# Substitutions in a minibinder against glycine cleavage system protein H

The target is glycine cleavage system protein H, from unclassified Chloroflexota.

Target sequence: MFKVKQGCWYSQAGMWVQLEDGLARAGVTDFAQQTSGDVAFVALPRPGSTIRQGASLGEIETVKVTFDVTSPVSGGVREVNPALEDSPELVNQDPYGAGWLVLVELSDWETDRANLLTAEQYLDVMRAQAEEEAKNR

Starting minibinder sequence: SYEKLAEEIASGENTKEYAEMFYDKVTEKQEELEDELETGNTDDYNKAQIELIKANHYKKQAKEIIERIENGEDDEHDVEELLFILKFLQ

Every structure and every binding outcome described here was computed, not measured in a laboratory.

## 1. Tyrosine at positions 54 and 75

The first variant carried two substitutions: tyrosine in place of Lys54 and tyrosine in place of Asp75. In the binder, Lys54 sat on helix 3 and made only glancing contact with the target's Ala40, Asp86 and Pro88. Asp75 sat in a loop and formed a salt bridge with the target's Arg46.

This variant was predicted to bind far worse than the starting design, which remained the reference. The modelling did not settle on a trustworthy arrangement of the two proteins, so there were no new contacts to compare. Tyrosine has no negative charge to offer Arg46, which may have contributed, but the two substitutions were made together and their effects cannot be separated.

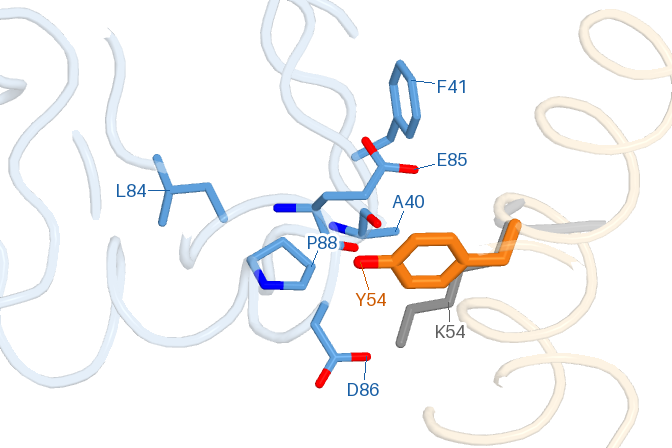
Tyrosine in place of the binder's Lys54 (old side chain gray, new one orange), laid onto the earlier pose near the target's Ala40, Phe41, Leu84, Glu85, Asp86 and Pro88 (blue). Dashes in these pictures mark polar contacts in a single prediction; the text counts only contacts that most of the models share.

## 2. Isoleucine at position 57

Here the substitution was isoleucine in place of His57. This helix 3 residue of the binder packed against the target's Phe41 and hydrogen-bonded to the target's Glu61, so it met both a greasy ring and an acid.

A large predicted loss followed, and the reference did not change. Once again no reliable bound arrangement emerged. Isoleucine can pack against a ring, but its side chain cannot hydrogen-bond to Glu61, and that missing polarity is a plausible part of the loss.

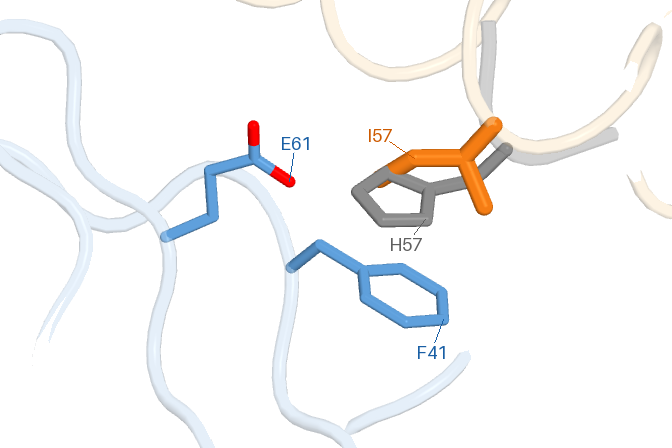
Isoleucine in place of the binder's His57, near the target's Phe41 and Glu61.

## 3. Lysine at position 58 and asparagine at position 61

Two helix 3 residues changed together: lysine in place of Tyr58 and asparagine in place of Gln61. Tyr58 had hydrogen-bonded to the target's Glu85, while Gln61 had only grazed the target's Phe41 and Glu85.

The pair was superior to the reference by the score, and both substitutions were carried forward. Lys58 now formed a salt bridge with Glu85, whereas Asn61 held no steady contact with the target. Elsewhere, the binder's Lys54 came to pack on the target's Pro88, and the binder's Glu81 lay close to Glu85, placing two negative charges near each other. A positive charge facing an acid probably helped, though this variant alone could not show how much position 61 mattered.

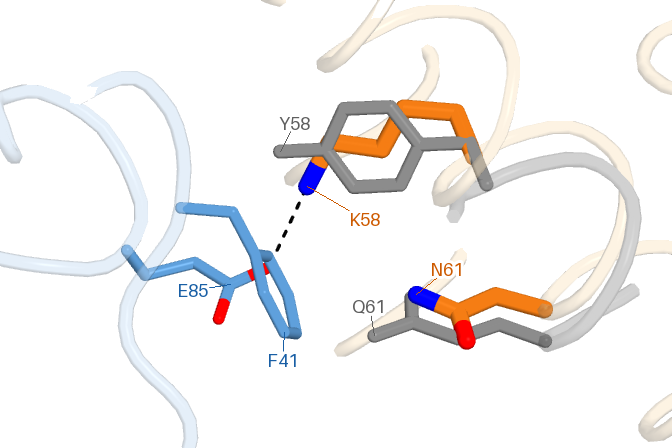
Lysine in place of the binder's Tyr58 and asparagine in place of Gln61, near the target's Phe41 and Glu85.

## 4. Leucine at position 53 and tyrosine at position 58

This variant put leucine in place of Ile53 and returned tyrosine in place of Lys58. Ile53, on helix 3, packed on the target's Ala40 and Glu61. Lys58 held the salt bridge with the target's Glu85.

By the score the result was far inferior, so Lys58 and Ile53 both stayed in the reference. Leu53 still packed on Ala40 and Glu61, and reached Val63 as well. Tyr58 went back to a hydrogen bond with Glu85, and the binder's Phe84 no longer packed on the target's Asp86. Loss of the positive charge opposite Glu85 may explain some of the drop. What leucine contributed could not be told from this pair.

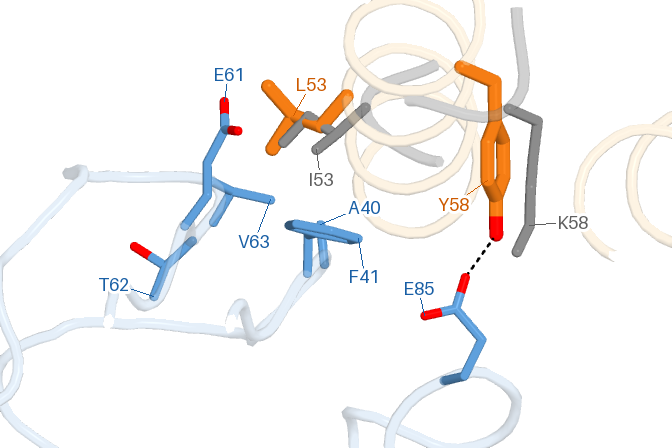
Leucine in place of the binder's Ile53 and tyrosine in place of Lys58, near the target's Ala40, Phe41, Glu61, Thr62, Val63 and Glu85.

## 5. Asparagine at position 49

Asparagine in place of Gln49 shortened a polar side chain on helix 3 by one carbon. The glutamine had made only slight contact with the target's Val63.

For so modest a change, the predicted loss was large, and Gln49 was kept. The binder shifted on the target's surface: Asn49 packed on the target's Arg46, and Lys54 lost its packing on Pro88. The shorter side chain may not have supported the original placement, but the contacts do not show why the shift was so costly.

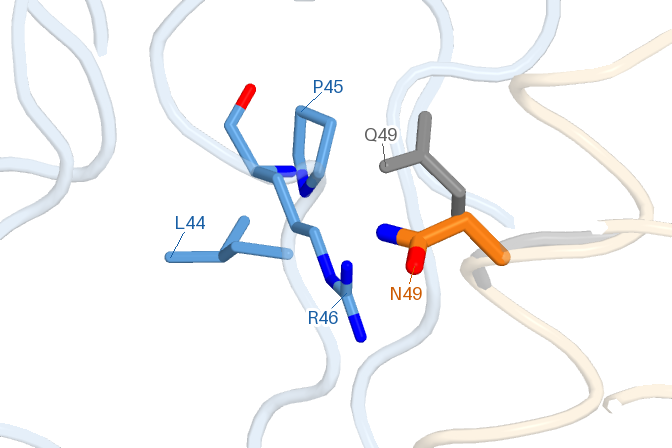
Asparagine in place of the binder's Gln49, with the old binder laid onto the new pose, near the target's Leu44, Pro45 and Arg46.

## 6. Valine at position 53

Valine in place of Ile53 tested a smaller hydrophobic side chain at a helix 3 position that packed on the target's Ala40 and Glu61.

The variant was predicted to bind far worse, leaving the reference untouched. Yet Val53 packed on the same two target residues. Valine is one carbon smaller than isoleucine, so it may have filled the space less completely. The list of contacts by itself does not account for the size of the loss.

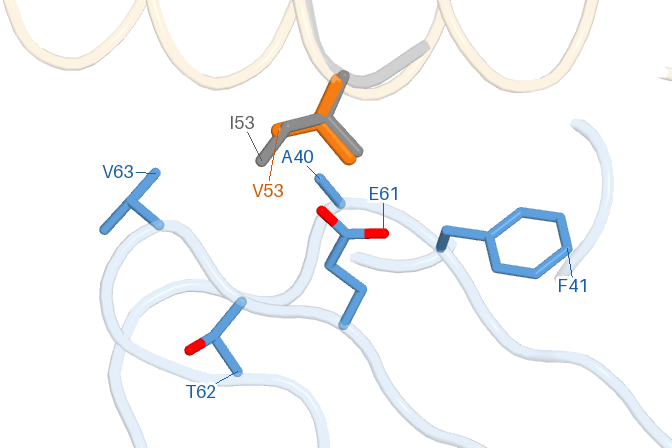
Valine in place of the binder's Ile53, near the target's Ala40, Phe41, Glu61, Thr62 and Val63.

## 7. Methionine at position 46 and asparagine at position 84

The next pair was methionine in place of Asn46, on helix 3, and asparagine in place of Phe84, on helix 4. Asn46 hydrogen-bonded to the target's Asp38. Phe84 packed on the target's Glu85 and Asp86.

There was a predicted loss, plain but not among the largest, and neither substitution was kept. Met46 packed on the target's Val63 instead of bonding to Asp38, and Asn84 touched Glu85 but no longer Asp86. Methionine's side chain is a poor partner for an acid, and asparagine is smaller than phenylalanine. Either change could have done the harm.

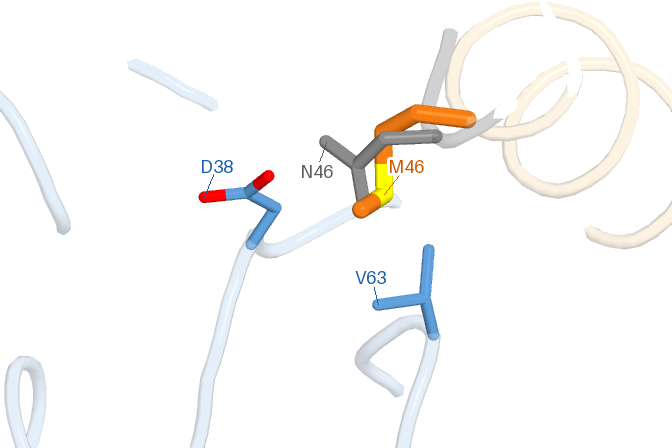
Methionine in place of the binder's Asn46, near the target's Asp38 and Val63.

## 8. Lysine at position 57

Position 57 was changed again, this time with lysine in place of His57. The histidine still packed on the target's Phe41 and hydrogen-bonded to the target's Glu61.

Lysine proved far inferior by the score, and His57 remained. On paper its contacts looked sound: it packed on Phe41 and formed a salt bridge with Glu61. A charge pair was evidently not enough to replace histidine in the prediction, and the contacts do not reveal what was missing.

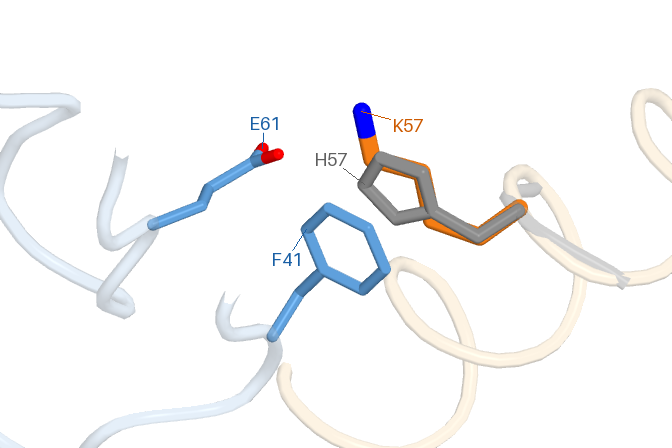
Lysine in place of the binder's His57, near the target's Phe41 and Glu61.

## 9. Isoleucine at position 54 and glutamine at position 81

This variant combined isoleucine in place of Lys54 on helix 3 with glutamine in place of Glu81 on helix 4. Lys54 packed on the target's Pro88. Glu81 lay near the target's Glu85, an acid beside an acid.

The combination was predicted to bind far worse, and the reference kept Lys54 and Glu81. Ile54 only brushed the target's Ala40, and Gln81 only brushed Glu85. Around the target's Arg46, the binder's Asp78 gained a salt bridge, while its Arg68 packed there and brought a second positive charge close. The lost packing on Pro88 may have mattered, but the separate effects of the two substitutions remained unknown.

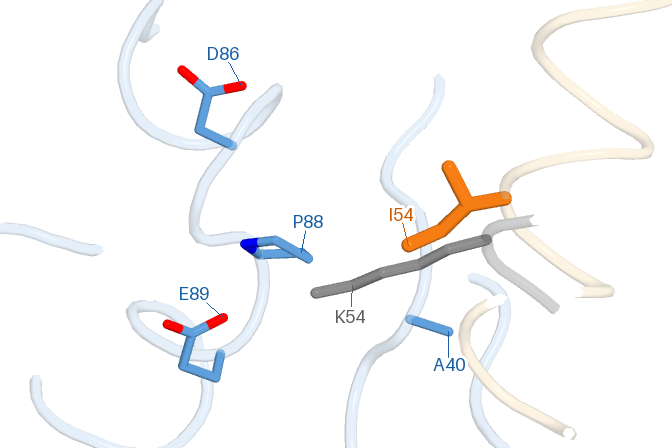
Isoleucine in place of the binder's Lys54, near the target's Ala40, Asp86, Pro88 and Glu89.

## 10. Leucine at position 50

Leucine in place of Ile50 rearranged the side chain without changing its number of carbons. Ile50, on helix 3, packed on the target's Ala40 and Val63.

A predicted loss of ordinary size resulted, and Ile50 was retained. Leu50 kept both contacts and added packing on the target's Asp38, but Lys54 no longer packed on Pro88. Leucine branches at a different point from isoleucine, so it may have fitted this surface less well. More contacts did not mean a better prediction.

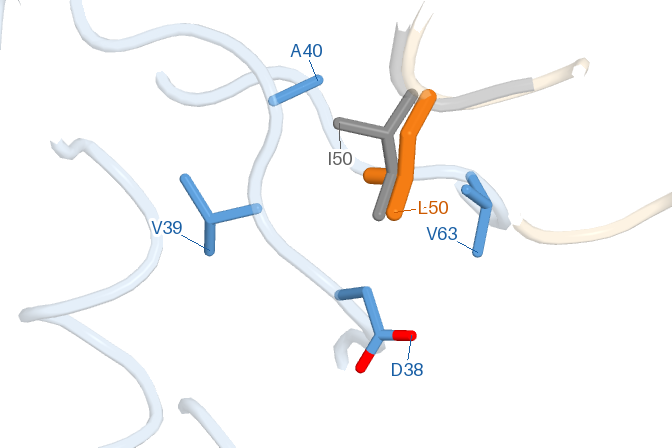
Leucine in place of the binder's Ile50, near the target's Asp38, Val39, Ala40 and Val63.

## 11. Tyrosine at position 58

Tyrosine in place of Lys58 was now tried by itself, with Asn61 still present. The lysine held its salt bridge with the target's Glu85.

Tyrosine was inferior by the score, and Lys58 stayed. Tyr58 both hydrogen-bonded to Glu85 and packed on it, while Lys54 lost its packing on Pro88. This single substitution supports the idea that lysine itself had helped in the third variant. The likely reason is its positive charge, which tyrosine lacks.

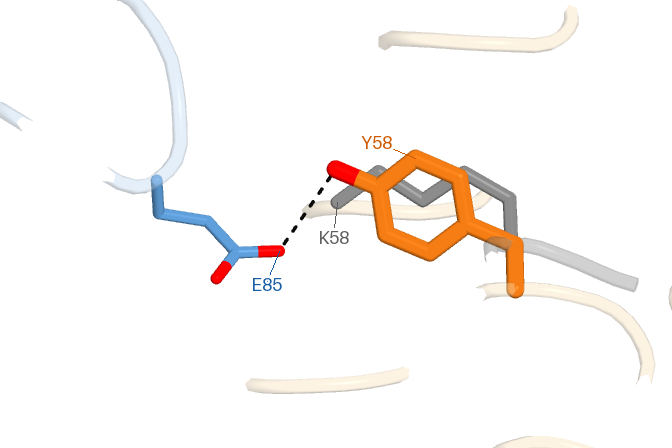
Tyrosine in place of the binder's Lys58, near the target's Glu85.

## 12. Arginine at position 53

Arginine in place of Ile53 brought a long, charged side chain to the helix 3 position that packed on the target's Ala40 and Glu61.

The predicted loss was large, and the reference was unchanged. The binder took up a different pose, in which the side chain of Arg53 hydrogen-bonded to the backbone of the target's Leu44 and formed a salt bridge with Glu85, but also lay close to the like-charged Arg46. Arginine probably did not suit a place where isoleucine had packed, even though it found polar partners elsewhere.

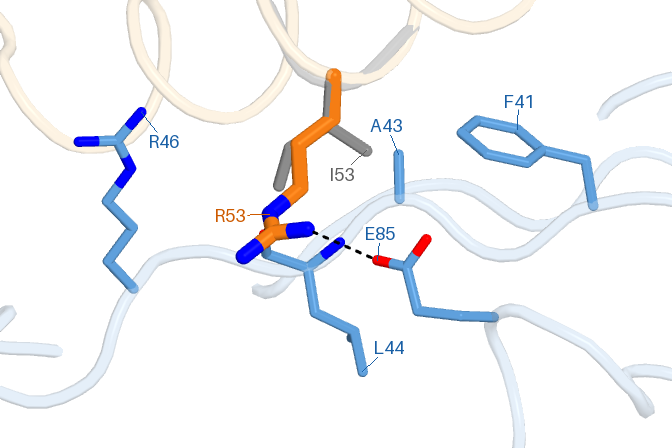
Arginine in place of the binder's Ile53, with the old binder laid onto the new pose, near the target's Phe41, Ala43, Leu44, Arg46 and Glu85.

## 13. Asparagine at position 81

Asparagine in place of Glu81 removed a negative charge from helix 4. Glu81 had been lying close to the target's Glu85, where the two acids would be expected to repel.

This variant was predicted to bind better, and Asn81 entered the reference. The new residue made no steady contact with the target. Its benefit therefore more likely came from removing an unfavorable neighbor than from adding a favorable one.

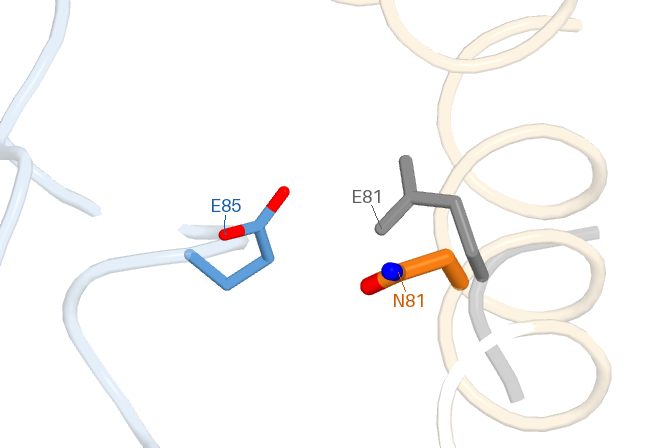
Asparagine in place of the binder's Glu81, near the target's Glu85.

## 14. Phenylalanine at position 58 and tyrosine at position 84

Two aromatic residues arrived together: phenylalanine in place of Lys58 and tyrosine in place of Phe84. Lys58 was in a salt bridge with the target's Glu85, and Phe84 packed on the target's Glu85 and Asp86.

By the score this variant was far inferior, and neither substitution was carried forward. Phe58 hardly touched Glu85, and Tyr84 packed on Glu85 but not on Asp86. Phenylalanine has no charge with which to answer an acid, a likely contributor. The effect of Tyr84 was not isolated.

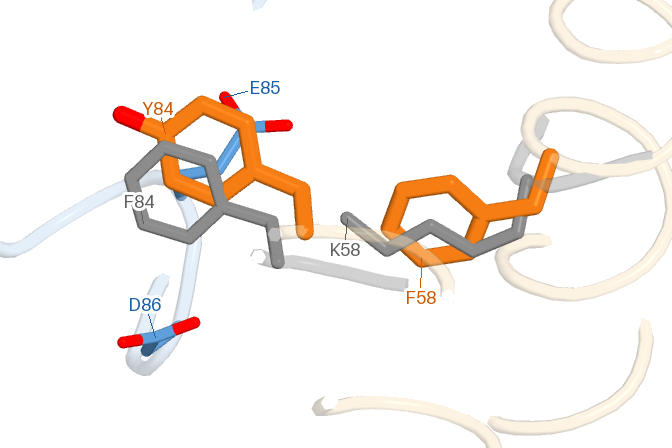
Phenylalanine in place of the binder's Lys58 and tyrosine in place of Phe84, near the target's Glu85 and Asp86.

## 15. Alanine at position 75

Alanine in place of Asp75 cut a loop residue back to a small, uncharged side chain. In the current reference, Asp75 made only light contact with the target's Arg46.

Despite that light contact, the predicted loss was large, and Asp75 was kept. Ala75 made no steady contact, Lys58 lost its salt bridge with Glu85, and Phe84 stopped packing on Asp86. Removing a negative charge near Arg46 may have weakened this edge, though the distant losses are not explained by the contacts.

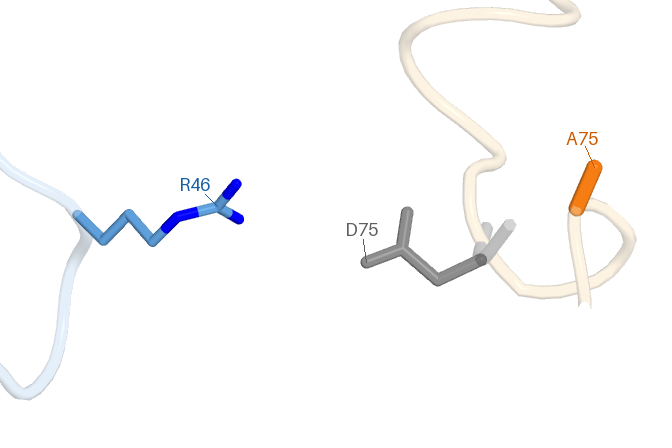
Alanine in place of the binder's Asp75, near the target's Arg46.

## 16. Tryptophan at position 57

Tryptophan in place of His57 enlarged the aromatic side chain facing the target's Phe41 and Glu61.

It was predicted to bind worse, so His57 stayed in the reference. Trp57 packed on Phe41 and on the target's Ala43, and still hydrogen-bonded to Glu61. Meanwhile the binder's Arg68 came near the like-charged Arg46 of the target. Tryptophan's bulk may have been hard to accommodate, since the direct contacts were otherwise preserved.

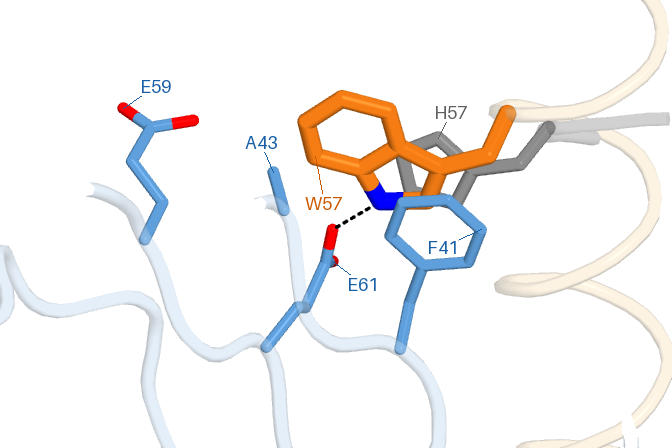
Tryptophan in place of the binder's His57, near the target's Phe41, Ala43, Glu59 and Glu61.

## 17. Tyrosine at position 57

Tyrosine in place of His57 offered another aromatic ring with a polar group, again opposite the target's Phe41 and Glu61.

The outcome was a large predicted loss, and histidine was retained once more. Tyr57 packed on both Phe41 and Glu61 and hydrogen-bonded to Glu61, so nothing in its contacts accounts for the result. Aromaticity and a hydrogen bond together did not reproduce what histidine provided.

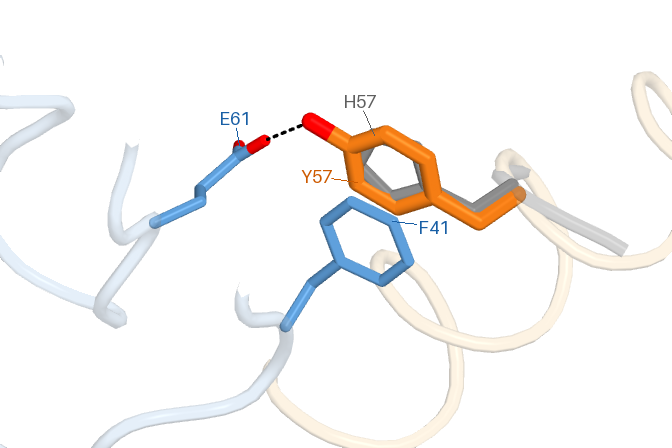
Tyrosine in place of the binder's His57, near the target's Phe41 and Glu61.

## 18. Histidine at position 84

Histidine in place of Phe84 exchanged a purely hydrophobic ring on helix 4 for a polar one. Phe84 had packed on the target's Glu85 and Asp86.

The histidine variant was superior by the score and became the new reference. His84 packed on Glu85 and hydrogen-bonded to Asp86. A polar ring probably suits this acidic patch better than phenylalanine, which can only pack there.

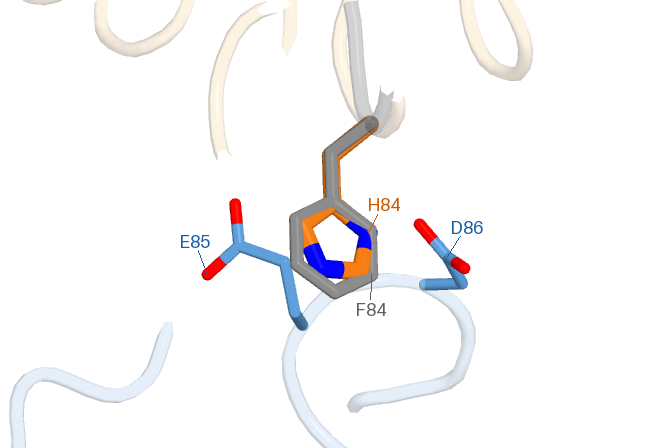
Histidine in place of the binder's Phe84, near the target's Glu85 and Asp86.

## The final design

This last reference was the best design overall. It differs from the start by Lys58, Asn61, Asn81 and His84, and it was predicted to bind far better, with a confident modelled interface.

Final minibinder sequence: SYEKLAEEIASGENTKEYAEMFYDKVTEKQEELEDELETGNTDDYNKAQIELIKANHKKKNAKEIIERIENGEDDEHDVENLLHILKFLQ

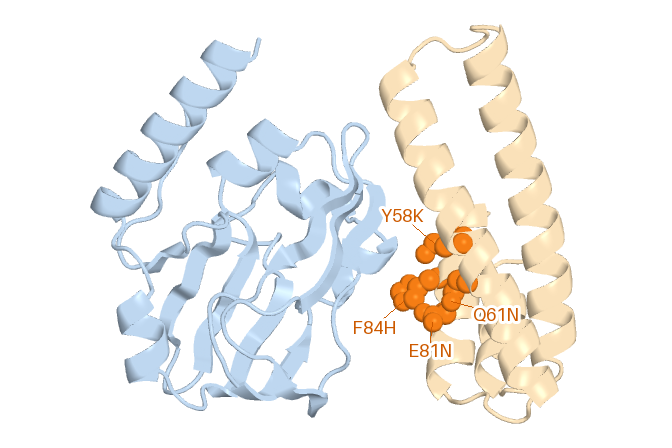
The whole final complex, with the target in pale blue, the binder in pale orange, and the side chains that differ from the start as orange spheres.

## What this target wants from a binder

The predictions favor a binder whose helix 3 presents a compact hydrophobic core. Ile50 and Ile53 pack around the target's Ala40, Glu61 and Val63. Leucine at 50, and valine or arginine at 53, each scored lower alone; leucine at 53 was tried only alongside Tyr58. Beside this core, His57 meets Phe41 and Glu61, and isoleucine, lysine, tryptophan and tyrosine all fell short there. Keeping histidine is the safer choice, although the contacts do not fully say why.

Around the acidic Glu85 and Asp86, the predictions favor positive or polar side chains: lysine at 58, histidine at 84, and the unchanged Lys87, which forms a salt bridge with Asp86. A negative charge at 81 is best avoided. Asparagine worked there, while glutamine was tested only together with Ile54.

Near the target's Arg46, Asp75 is worth keeping, and so, more tentatively, is His77, which contacts Arg46 but was never varied. Extra positive charge close to Arg46 appeared only in variants that scored lower, though other changes accompanied it. Gln49 also deserves care, since shortening it shifted the pose.

Some positions remain uncertain. Asn46 bonds to Asp38 and Lys54 packs on Pro88, but their replacements were tested only in pairs. Asn61 was never separated from the original arrival of Lys58.

The broader lesson is that new contacts are not automatically improvements. Several variants gained packing or a salt bridge and still scored lower, so a substitution should match the local charge and also preserve the way the whole binder sits.